The starting design is an antibody Fv that sits across the exposed β-strands of a Bacillota fluoroacetyl-CoA thioesterase, with all three heavy-chain CDRs on the sheet and the light chain reaching in beside them. The structures and binding effects described here may be plausible, but all are computed and none is measured.

Target sequence: MEELKVGTSFEKKFFVNKEDTALALGSGGEAVLATPRLVAWMENTAFEGVETTQPDNSTTVGTFIELKHLSASPVGVEIRIKATLVSIEKRALNFDIDAWDSVEKIGEAIHQRFIVDKARFNEKVAKKLETNL

Starting Fv: VH: EVQLVQSGAEVKKPGESLKISCKGSGYTFSLYYVGWVRQMPGKGLEWMGMIYPGNSQTYYSEKFKVQVTISADKSISTAYLQWSSLKASDTAMYYCAKIRYRISEASGYWGQGTLVTVSS VL: DIVMTQTPLSLSVTPGQPASISCRSSQSLLDNNGYNQAHWYLQKPGQSPQLLIYETSNRVSGVPDRFSGSGSGTDFTLKISRVEAEDVGVYYCMQFHDGLFTFGQGTKVEIK

The two are predicted to dock like this:
């Protein structure tokens, strides 16, 4: 298992389809890449980037994201996303995440993920159903 | 709106201690670095160091590593630059800046500066 | 430490004429992801520094298009296509690597 290092970057590409638009998601009226979809792609890039460094009983969960969506992108374009690990605080992983379409930078975000034990995390989440007993 | 507001000008004597402050607002303070930059009278900009307020991780320029202490209190969104014993050569303008590790427009915000004058 | 060397250290420019400032780093600023980590700041008289251009060529919002940046590796250039009175000040190139920033010496731009 490879150790995480501050400064390591993870990159992914996504394609804007009709289902990824603000119109389709109900987050706006225009057929352009939805802000919440961009957030999801940014989180996915950071998540997958670090997931390979985790032992089988461990994963990361997102706890914070702050996005500036700087420019609209039409259906049919490719979005390139880069997540850079900028700080490690015990189990907290902090990222700078940047996104571009074919023309310009379209977004930048600050994102935090937390390393968790899968079994313990899922047990704590499942216990929320017990408050209805 | 993003703002960095620094403490007021200081007039000190050699050997005195000093702690100046930089208060950030309009953004999530604990998730961006705060950098410190010195500008001696008539001179250029010199990087001193930076802190990540979320975990207090600090980076120092080798020149300043034993000269100053950089700290932060994220509960009040404030970073500090501190000397235990000032010298006349510490006379300068000191700026704080919001720093995104991967430099972007988010790194375009600076405090107004704190003038420190050290003279006998 | 990476050393950033600016030339010239001073420019006196007739209004409307172009200006060009060079910055040379002691080692390549090309990062592992293919981006050149050279940045440009302007400090106008009596003001705090302001970011003009980041990652070699990206203008900050609100920076006029008469400002452009270029370069790669160790050689970087800031150009002002038509200098205006409001462009007066000291221009700094800057790099960031492994938590450490280095500024160039500054280039003072004046109107003659």
């Amino acid at each position: 298992m490879e150790e995480l290092k501050v400064g390591t970057s993870f990159e992914k590409k996504f394609f804007v389809n009709k289902e990824d638009t603000a119109l389709a998601l109900g987050s706006g009226g225009e057929a352009v890449l939805a802000t919440p979809r961009l957030v999801a792609w940014m989180e996915n890039t950071a998540f997958e980037g670090v997931e390979t460094t985790q032992p089988d009983n461990s994963t990361t969960v997102g706890t914070f994201i702050e996005l500036k969506h700087l420019s609209a992108s039409p259906v049919g374009v490719e979005i390139r996303i880069k997540a850079t690990l900028v700080s490690i605080e015990k189990r907290a992983l902090n990222f700078d995440i940047d996104a571009w379409d074919s023309v310009e930078k379209i977004g930048e975000a600050i994102h935090q993920r937390f390393i968790v034990d899968k079994a313990r995390f899922n047990e704590k989440v499942a216990k929320k159903l017990e408050t209805n007993l | 709106e993003v703002q960095l507001v620094q403490s007021g000008a200081e007039v000190k004597k050699p050997g005195e201690s000093l702690k100046i402050s930089c208060k950030g607002s309009g953004y999530t303070f604990s998730l961006y670095y705060v950098g410190w930059v010195r500008q001696m009278p008539g001179k250029g900009l010199e990087w001193m160091g930076m802190i990540y307020p979320g975990n207090s991780q600090t980076y120092y320029s080798e020149k300043f590593k034993v000269q100053v202490t950089i700290s932060a209190d994220k509960s009040i969104s404030t970073a500090y630059l501190q000397w235990s014993s000032l010298k006349a050569s510490d006379t300068a303008m000191y700026y704080c800046a919001k720093i995104r590790y991967r430099i972007s427009e988010a790194s375009g915000y600076w405090g107004q500066g704190t003038l420190v004058t050290v003279s006998s | 430490d990476i050393v950033m060397t600016q030339t010239p250290l001073s420019l006196s420019v007739t209004p409307g004429q172009p200006a060009s400032i060079s910055c040379r780093s002691s080692q390549s600023l090309l990062d592992n992801n293919g981006y050149n980590q050279a940045h440009w700041y302007l400090q106008k008289p009596g003001q705090s520094p302001q970011l003009l251009i980041y990652e070699t060529s990206n203008r900050v919002s609100g920076v006029p298009d008469r400002f452009s940046g270029s370069g790669s590796g160790t050689d970087f250039t800031l150009k002002i296509s038509r200098v205006e009175a409001e462009d007066v000040g000291v221009y700094y190139c800057m790099q960031f690597h492994d938590g450490l920033f280095t500024f160039g010496q500054g280039t003072k731009v004046e109107i003659k």

Binder residues carry H: or L: for the heavy or light chain, and unprefixed residues are the target's. Numbering runs sequentially along each chain and follows no antibody scheme. CDR-H3 lies over the acidic D96, D98 and E108, CDR-H1 covers F64 and I110, CDR-H2 meets S87, E89 and N94, and CDR-L1 reaches R80, K82 and W100. Each mutant is built on and compared with the template, the best design so far.

The first mutant pairs H:R100->H with H:R102->N in CDR-H3. H:R100 forms salt bridges with D96 and D98, while H:R102 pairs with D98 but lies near the like charge of K82. Here the two replacements lower predicted binding, and the template stays. The model cannot place this mutant reliably. Losing both positive charges over the aspartates is a likely cause, though the two effects cannot be separated.

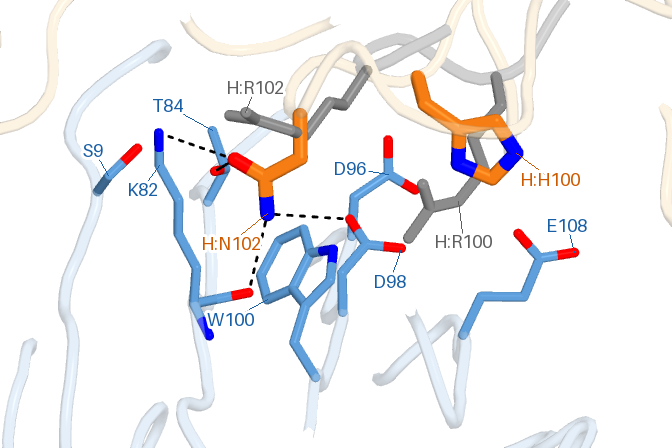
H:R100->H and H:R102->N near K82, D96 and D98, with old side chains gray, new ones orange and target residues blue. Dashes in these pictures mark polar contacts in a single prediction; a bond that most other predictions lack is treated as absent in the text.

H:Y52->R replaces a CDR-H2 tyrosine that rests against S87 and N94 and hydrogen-bonds to the latter. This variant behaves as a compromised binder in the prediction and is dropped. Its position on the target is uncertain, but a flexible, charged chain probably substitutes poorly for a flat ring.

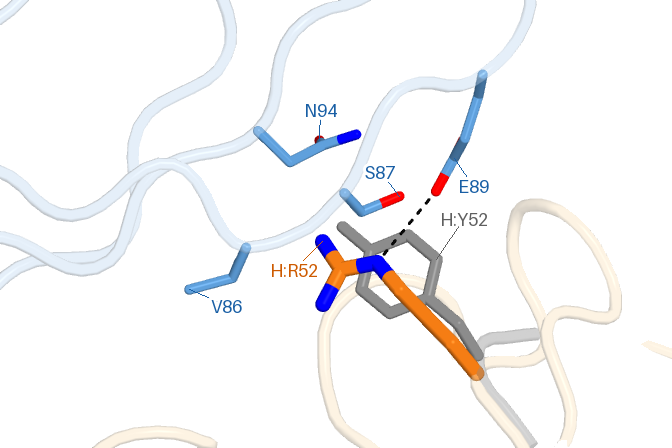
H:Y52->R beside V86, S87, E89 and N94.

H:R102->S comes together with L:G99->L. The arginine sits between D98 and K82 with its backbone bonded to D96, and the CDR-L3 glycine makes no lasting contact. The predicted affinity conferred by the pair far exceeds that of the template, and both are carried forward. H:S102 keeps the backbone bond and adds its own hydrogen bond to D96, while L:L99 reaches V6. H:R100 gains a salt bridge to E108 and H:Y101 settles onto G7 and T84, although H:Y32 loses its bond to E66. Less repulsion from K82 and the new hydrophobic contact could each contribute.

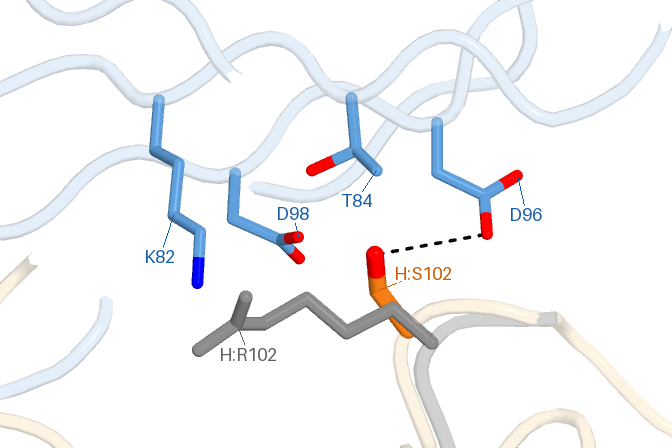
H:R102->S among K82, T84, D96 and D98.

H:A106->G removes a CDR-H3 methyl group from a residue that only grazes E108. With this modification the computed affinity holds about steady, and the template keeps alanine. Glycine is just as marginal to the interface. Elsewhere, hydrogen bonds to E66 and E11 appear while salt bridges to E89 and E108 go, perhaps offsetting one another.

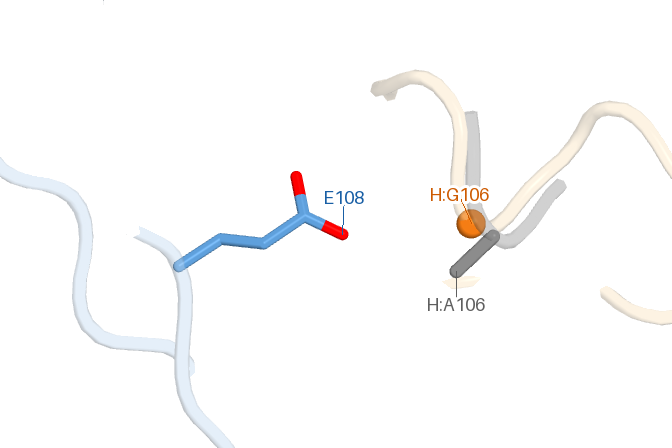
H:A106->G next to E108.

H:N55->V alters a CDR-H2 asparagine that hydrogen-bonds to S87 and the backbone of I88 and leans on E89. Taken alone, this variant is expected to bind less tightly than the template, and it is set aside. Valine still touches E89, but its side chain can make neither hydrogen bond, which probably accounts for the loss.

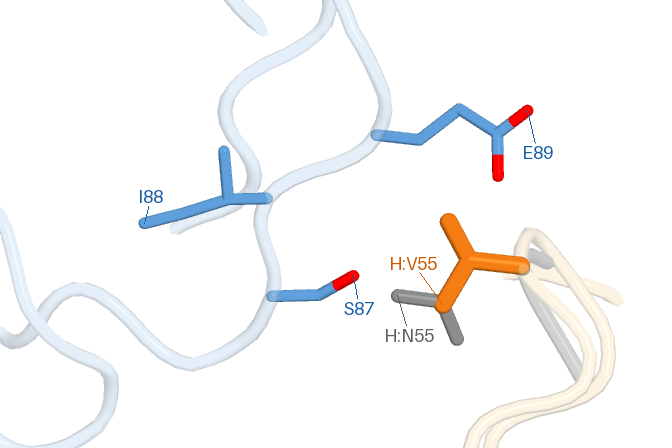
H:N55->V beside S87, I88 and E89.

H:Y32->R replaces the CDR-H1 ring lying against I110. Here the replacement sharply lowers predicted binding, so tyrosine stays. No dependable pose emerges. Despite the acidic residues nearby, arginine presumably makes a poor cover for the nonpolar isoleucine.

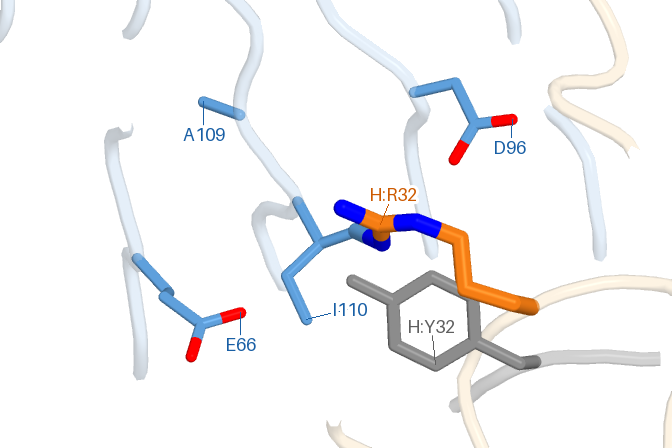
H:Y32->R with E66, D96, A109 and I110.

H:Y52->E returns to the tyrosine over S87 and N94, this time with a negative charge. The variant is modelled as a severely compromised binder and is not kept. Its contacts cannot be read with confidence. Since both charges fare badly here, loss of the ring is the likely common cause, and the nearby E89 may also repel glutamate.

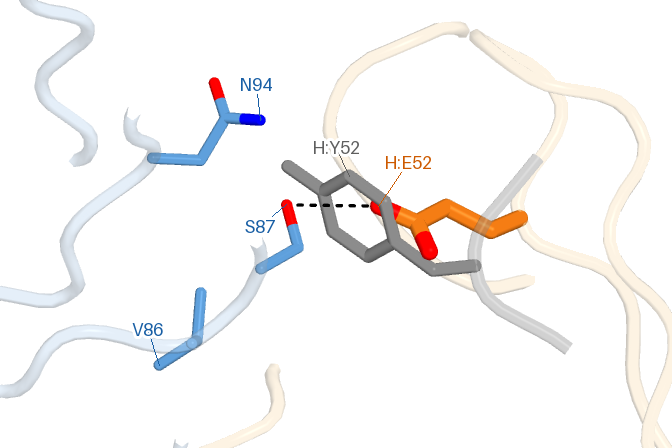
H:Y52->E beside V86, S87 and N94.

H:L31->F enlarges the CDR-H1 residue that contacts F64 and I110. The predicted affinity conferred by phenylalanine exceeds that of the template, and this mutant takes its place. The ring keeps both contacts and extends to Q112. Fuller coverage of the hydrophobic patch seems to outweigh the loss of a salt bridge between H:K74 and E89.

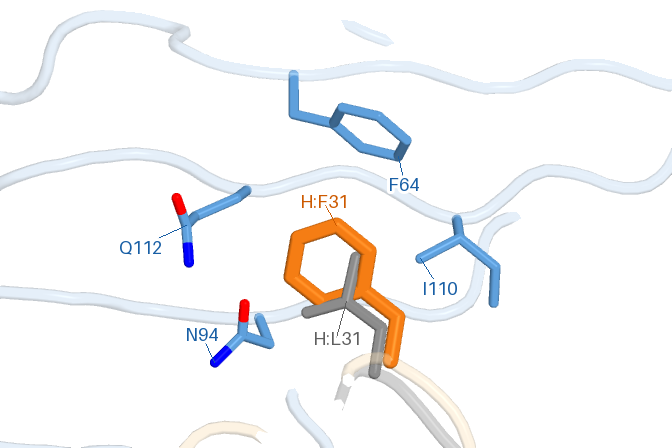
H:L31->F with F64, N94, I110 and Q112.

H:S104->T is combined with L:E55->Q. The CDR-H3 serine hydrogen-bonds to E108, while the CDR-L2 glutamate has no consistent partner in this template. With these replacements, computed affinity falls steeply, and neither is retained. The model finds no trustworthy arrangement, and the old contacts do not explain so large a drop. Crowding by threonine's methyl group and loss of negative charge near K82 are both possible.

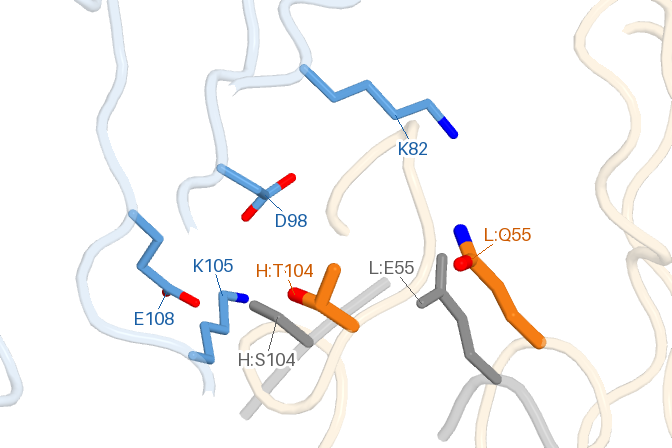
H:S104->T and L:E55->Q with K82, D98, K105 and E108.

H:Y52->F removes only the hydroxyl from the ring on S87 and N94. Taken alone, this variant may well bind as tightly as the template, according to the prediction, and tyrosine remains. Phenylalanine preserves both contacts, supporting the idea that the ring is what matters here.

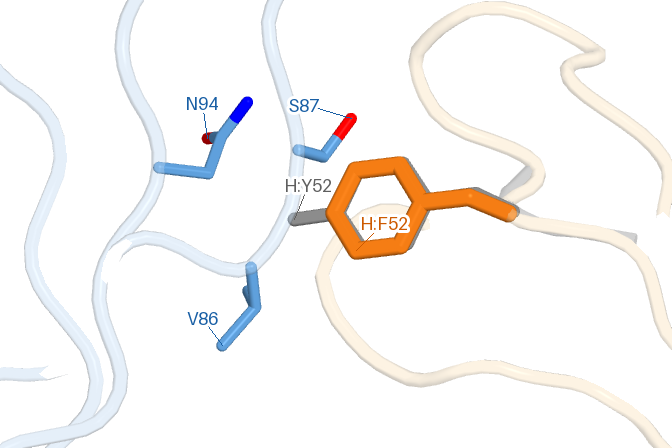
H:Y52->F beside V86, S87 and N94.

The same H:Y52->F is now paired with H:Y101->F. The CDR-H3 tyrosine lies across V6, G7, T84 and V86, with its backbone bonded to D96. Here the pair lowers predicted binding, leaving the template unchanged. H:F101 retains the packing, but both it and H:S102 lose their backbone bonds to D96, and H:F52 leaves N94. Because H:Y52->F was neutral alone, the cost probably comes from H:Y101->F or from the combination.

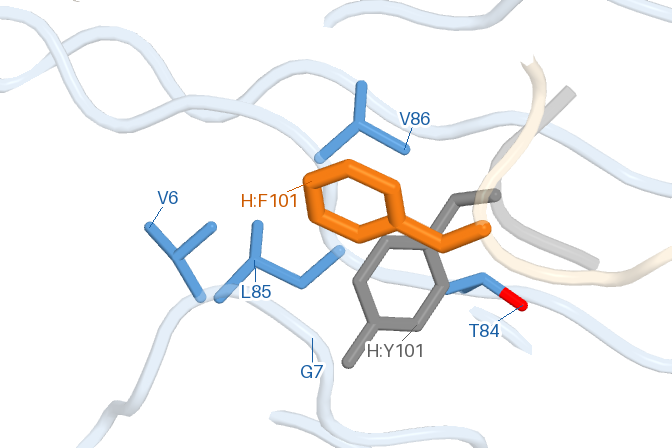
H:Y101->F near V6, G7, T84 and V86, with the old binder laid onto the new pose.

H:Y101->L puts a smaller, aliphatic side chain on that same patch from V6 to V86. This variant behaves as an improved binder in the model and becomes the template. Leucine touches only G7 and V86, but H:Y33 and H:Y52 now close against V86, and H:S102 hydrogen-bonds to K82. Contacts from H:F31 to Q112, H:Y52 to N94 and H:N55 to S87 lapse. So does the backbone bond from position H:101 to D96, whose loss therefore cannot by itself explain the previous result. Leucine may let the neighbouring loops fit around V86 in a way that neither ring allows.

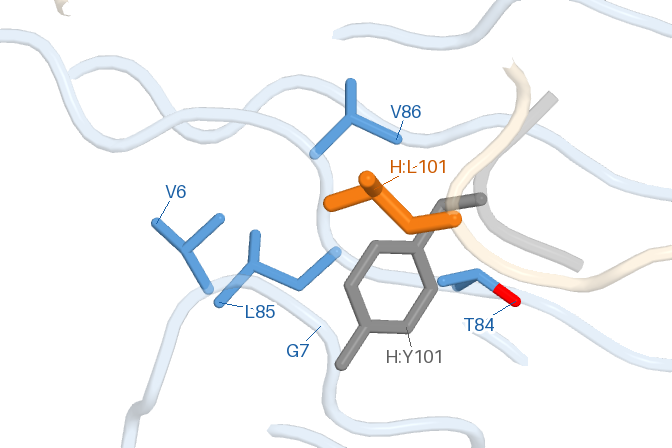
H:Y101->L near V6, G7, T84 and V86, with the old binder superposed on the new pose.

H:R100->I removes the arginine that bridges D96 and D98, close to K105. The predicted affinity conferred by isoleucine trails far behind that of the template, so arginine stays. No reliable pose is found. As the mutant carrying histidine here also suffered, the aspartates probably need a long, positively charged partner.

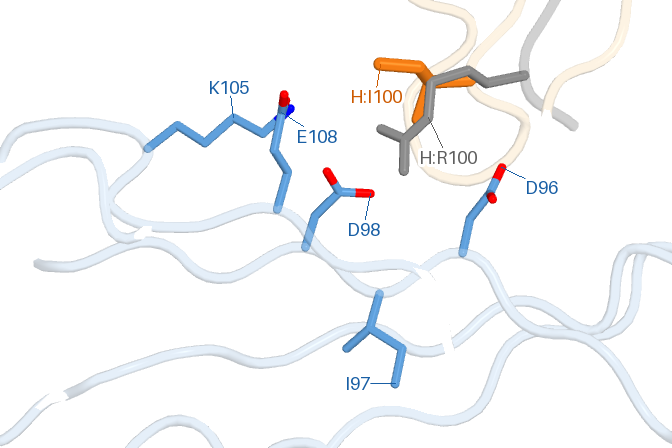
H:R100->I among D96, D98, K105 and E108.

H:S102->N changes a serine that now hydrogen-bonds to K82 and nestles against it and T84. Through this replacement the modelled affinity holds about steady, and serine is kept. Asparagine bonds to D98 and the backbone of K82, while H:S104 gains contacts with D98 and K105. Either compact, neutral polar side chain seems able to find partners here.

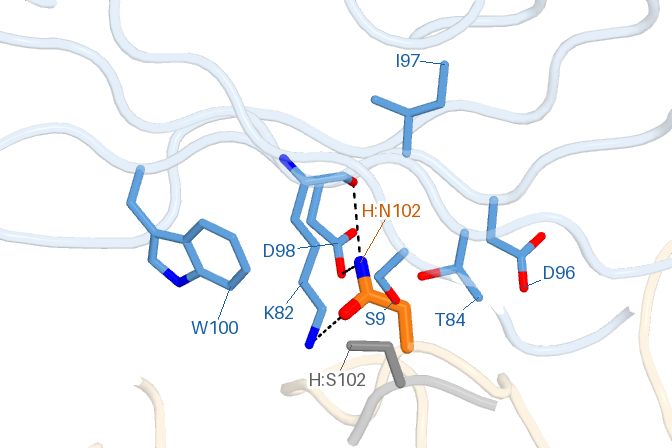
H:S102->N among K82, T84, D96 and D98.

The best design overall carries H:L31->F, H:Y101->L, H:R102->S and L:G99->L. It is predicted to bind far better than the start, with moderate confidence in the modelled interface.

Final Fv: VH: EVQLVQSGAEVKKPGESLKISCKGSGYTFSFYYVGWVRQMPGKGLEWMGMIYPGNSQTYYSEKFKVQVTISADKSISTAYLQWSSLKASDTAMYYCAKIRLSISEASGYWGQGTLVTVSS VL: DIVMTQTPLSLSVTPGQPASISCRSSQSLLDNNGYNQAHWYLQKPGQSPQLLIYETSNRVSGVPDRFSGSGSGTDFTLKISRVEAEDVGVYYCMQFHDLLFTFGQGTKVEIK

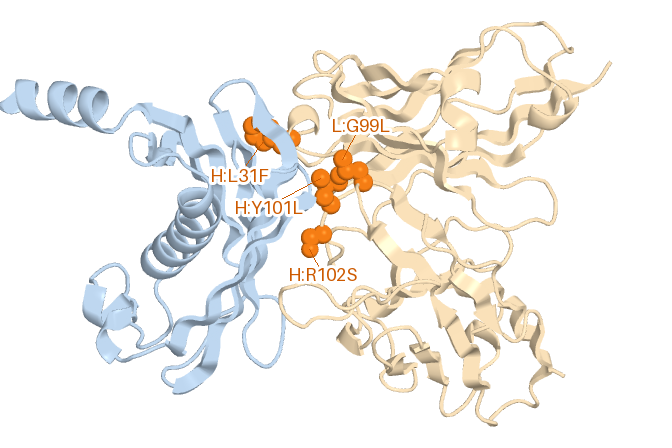
The whole final complex, with the target pale blue, the binder pale orange and side chains that differ from the start as orange spheres.

For this target, the predictions favor a charged anchor flanked by nonpolar packing. The anchor is arginine at H:100, facing D96 and D98. Around it they favor phenylalanine at H:31 and tyrosine at H:32 over the F64 and I110 patch, an aromatic ring at H:52 by S87, and leucine at H:101 against V86. H:55 does better with asparagine than valine. H:102 suits serine or asparagine alongside leucine at L:99 on V6, although the contributions of those two positions remain unseparated.

The changes to avoid are removing the H:100 charge and putting charged residues in place of the rings at H:32 or H:52. H:S104 and L:E55 are also best preserved: in the final model the serine bonds to K105 and the glutamate pairs with R80 and K82, and even conservative replacements, made together, carry a large predicted cost.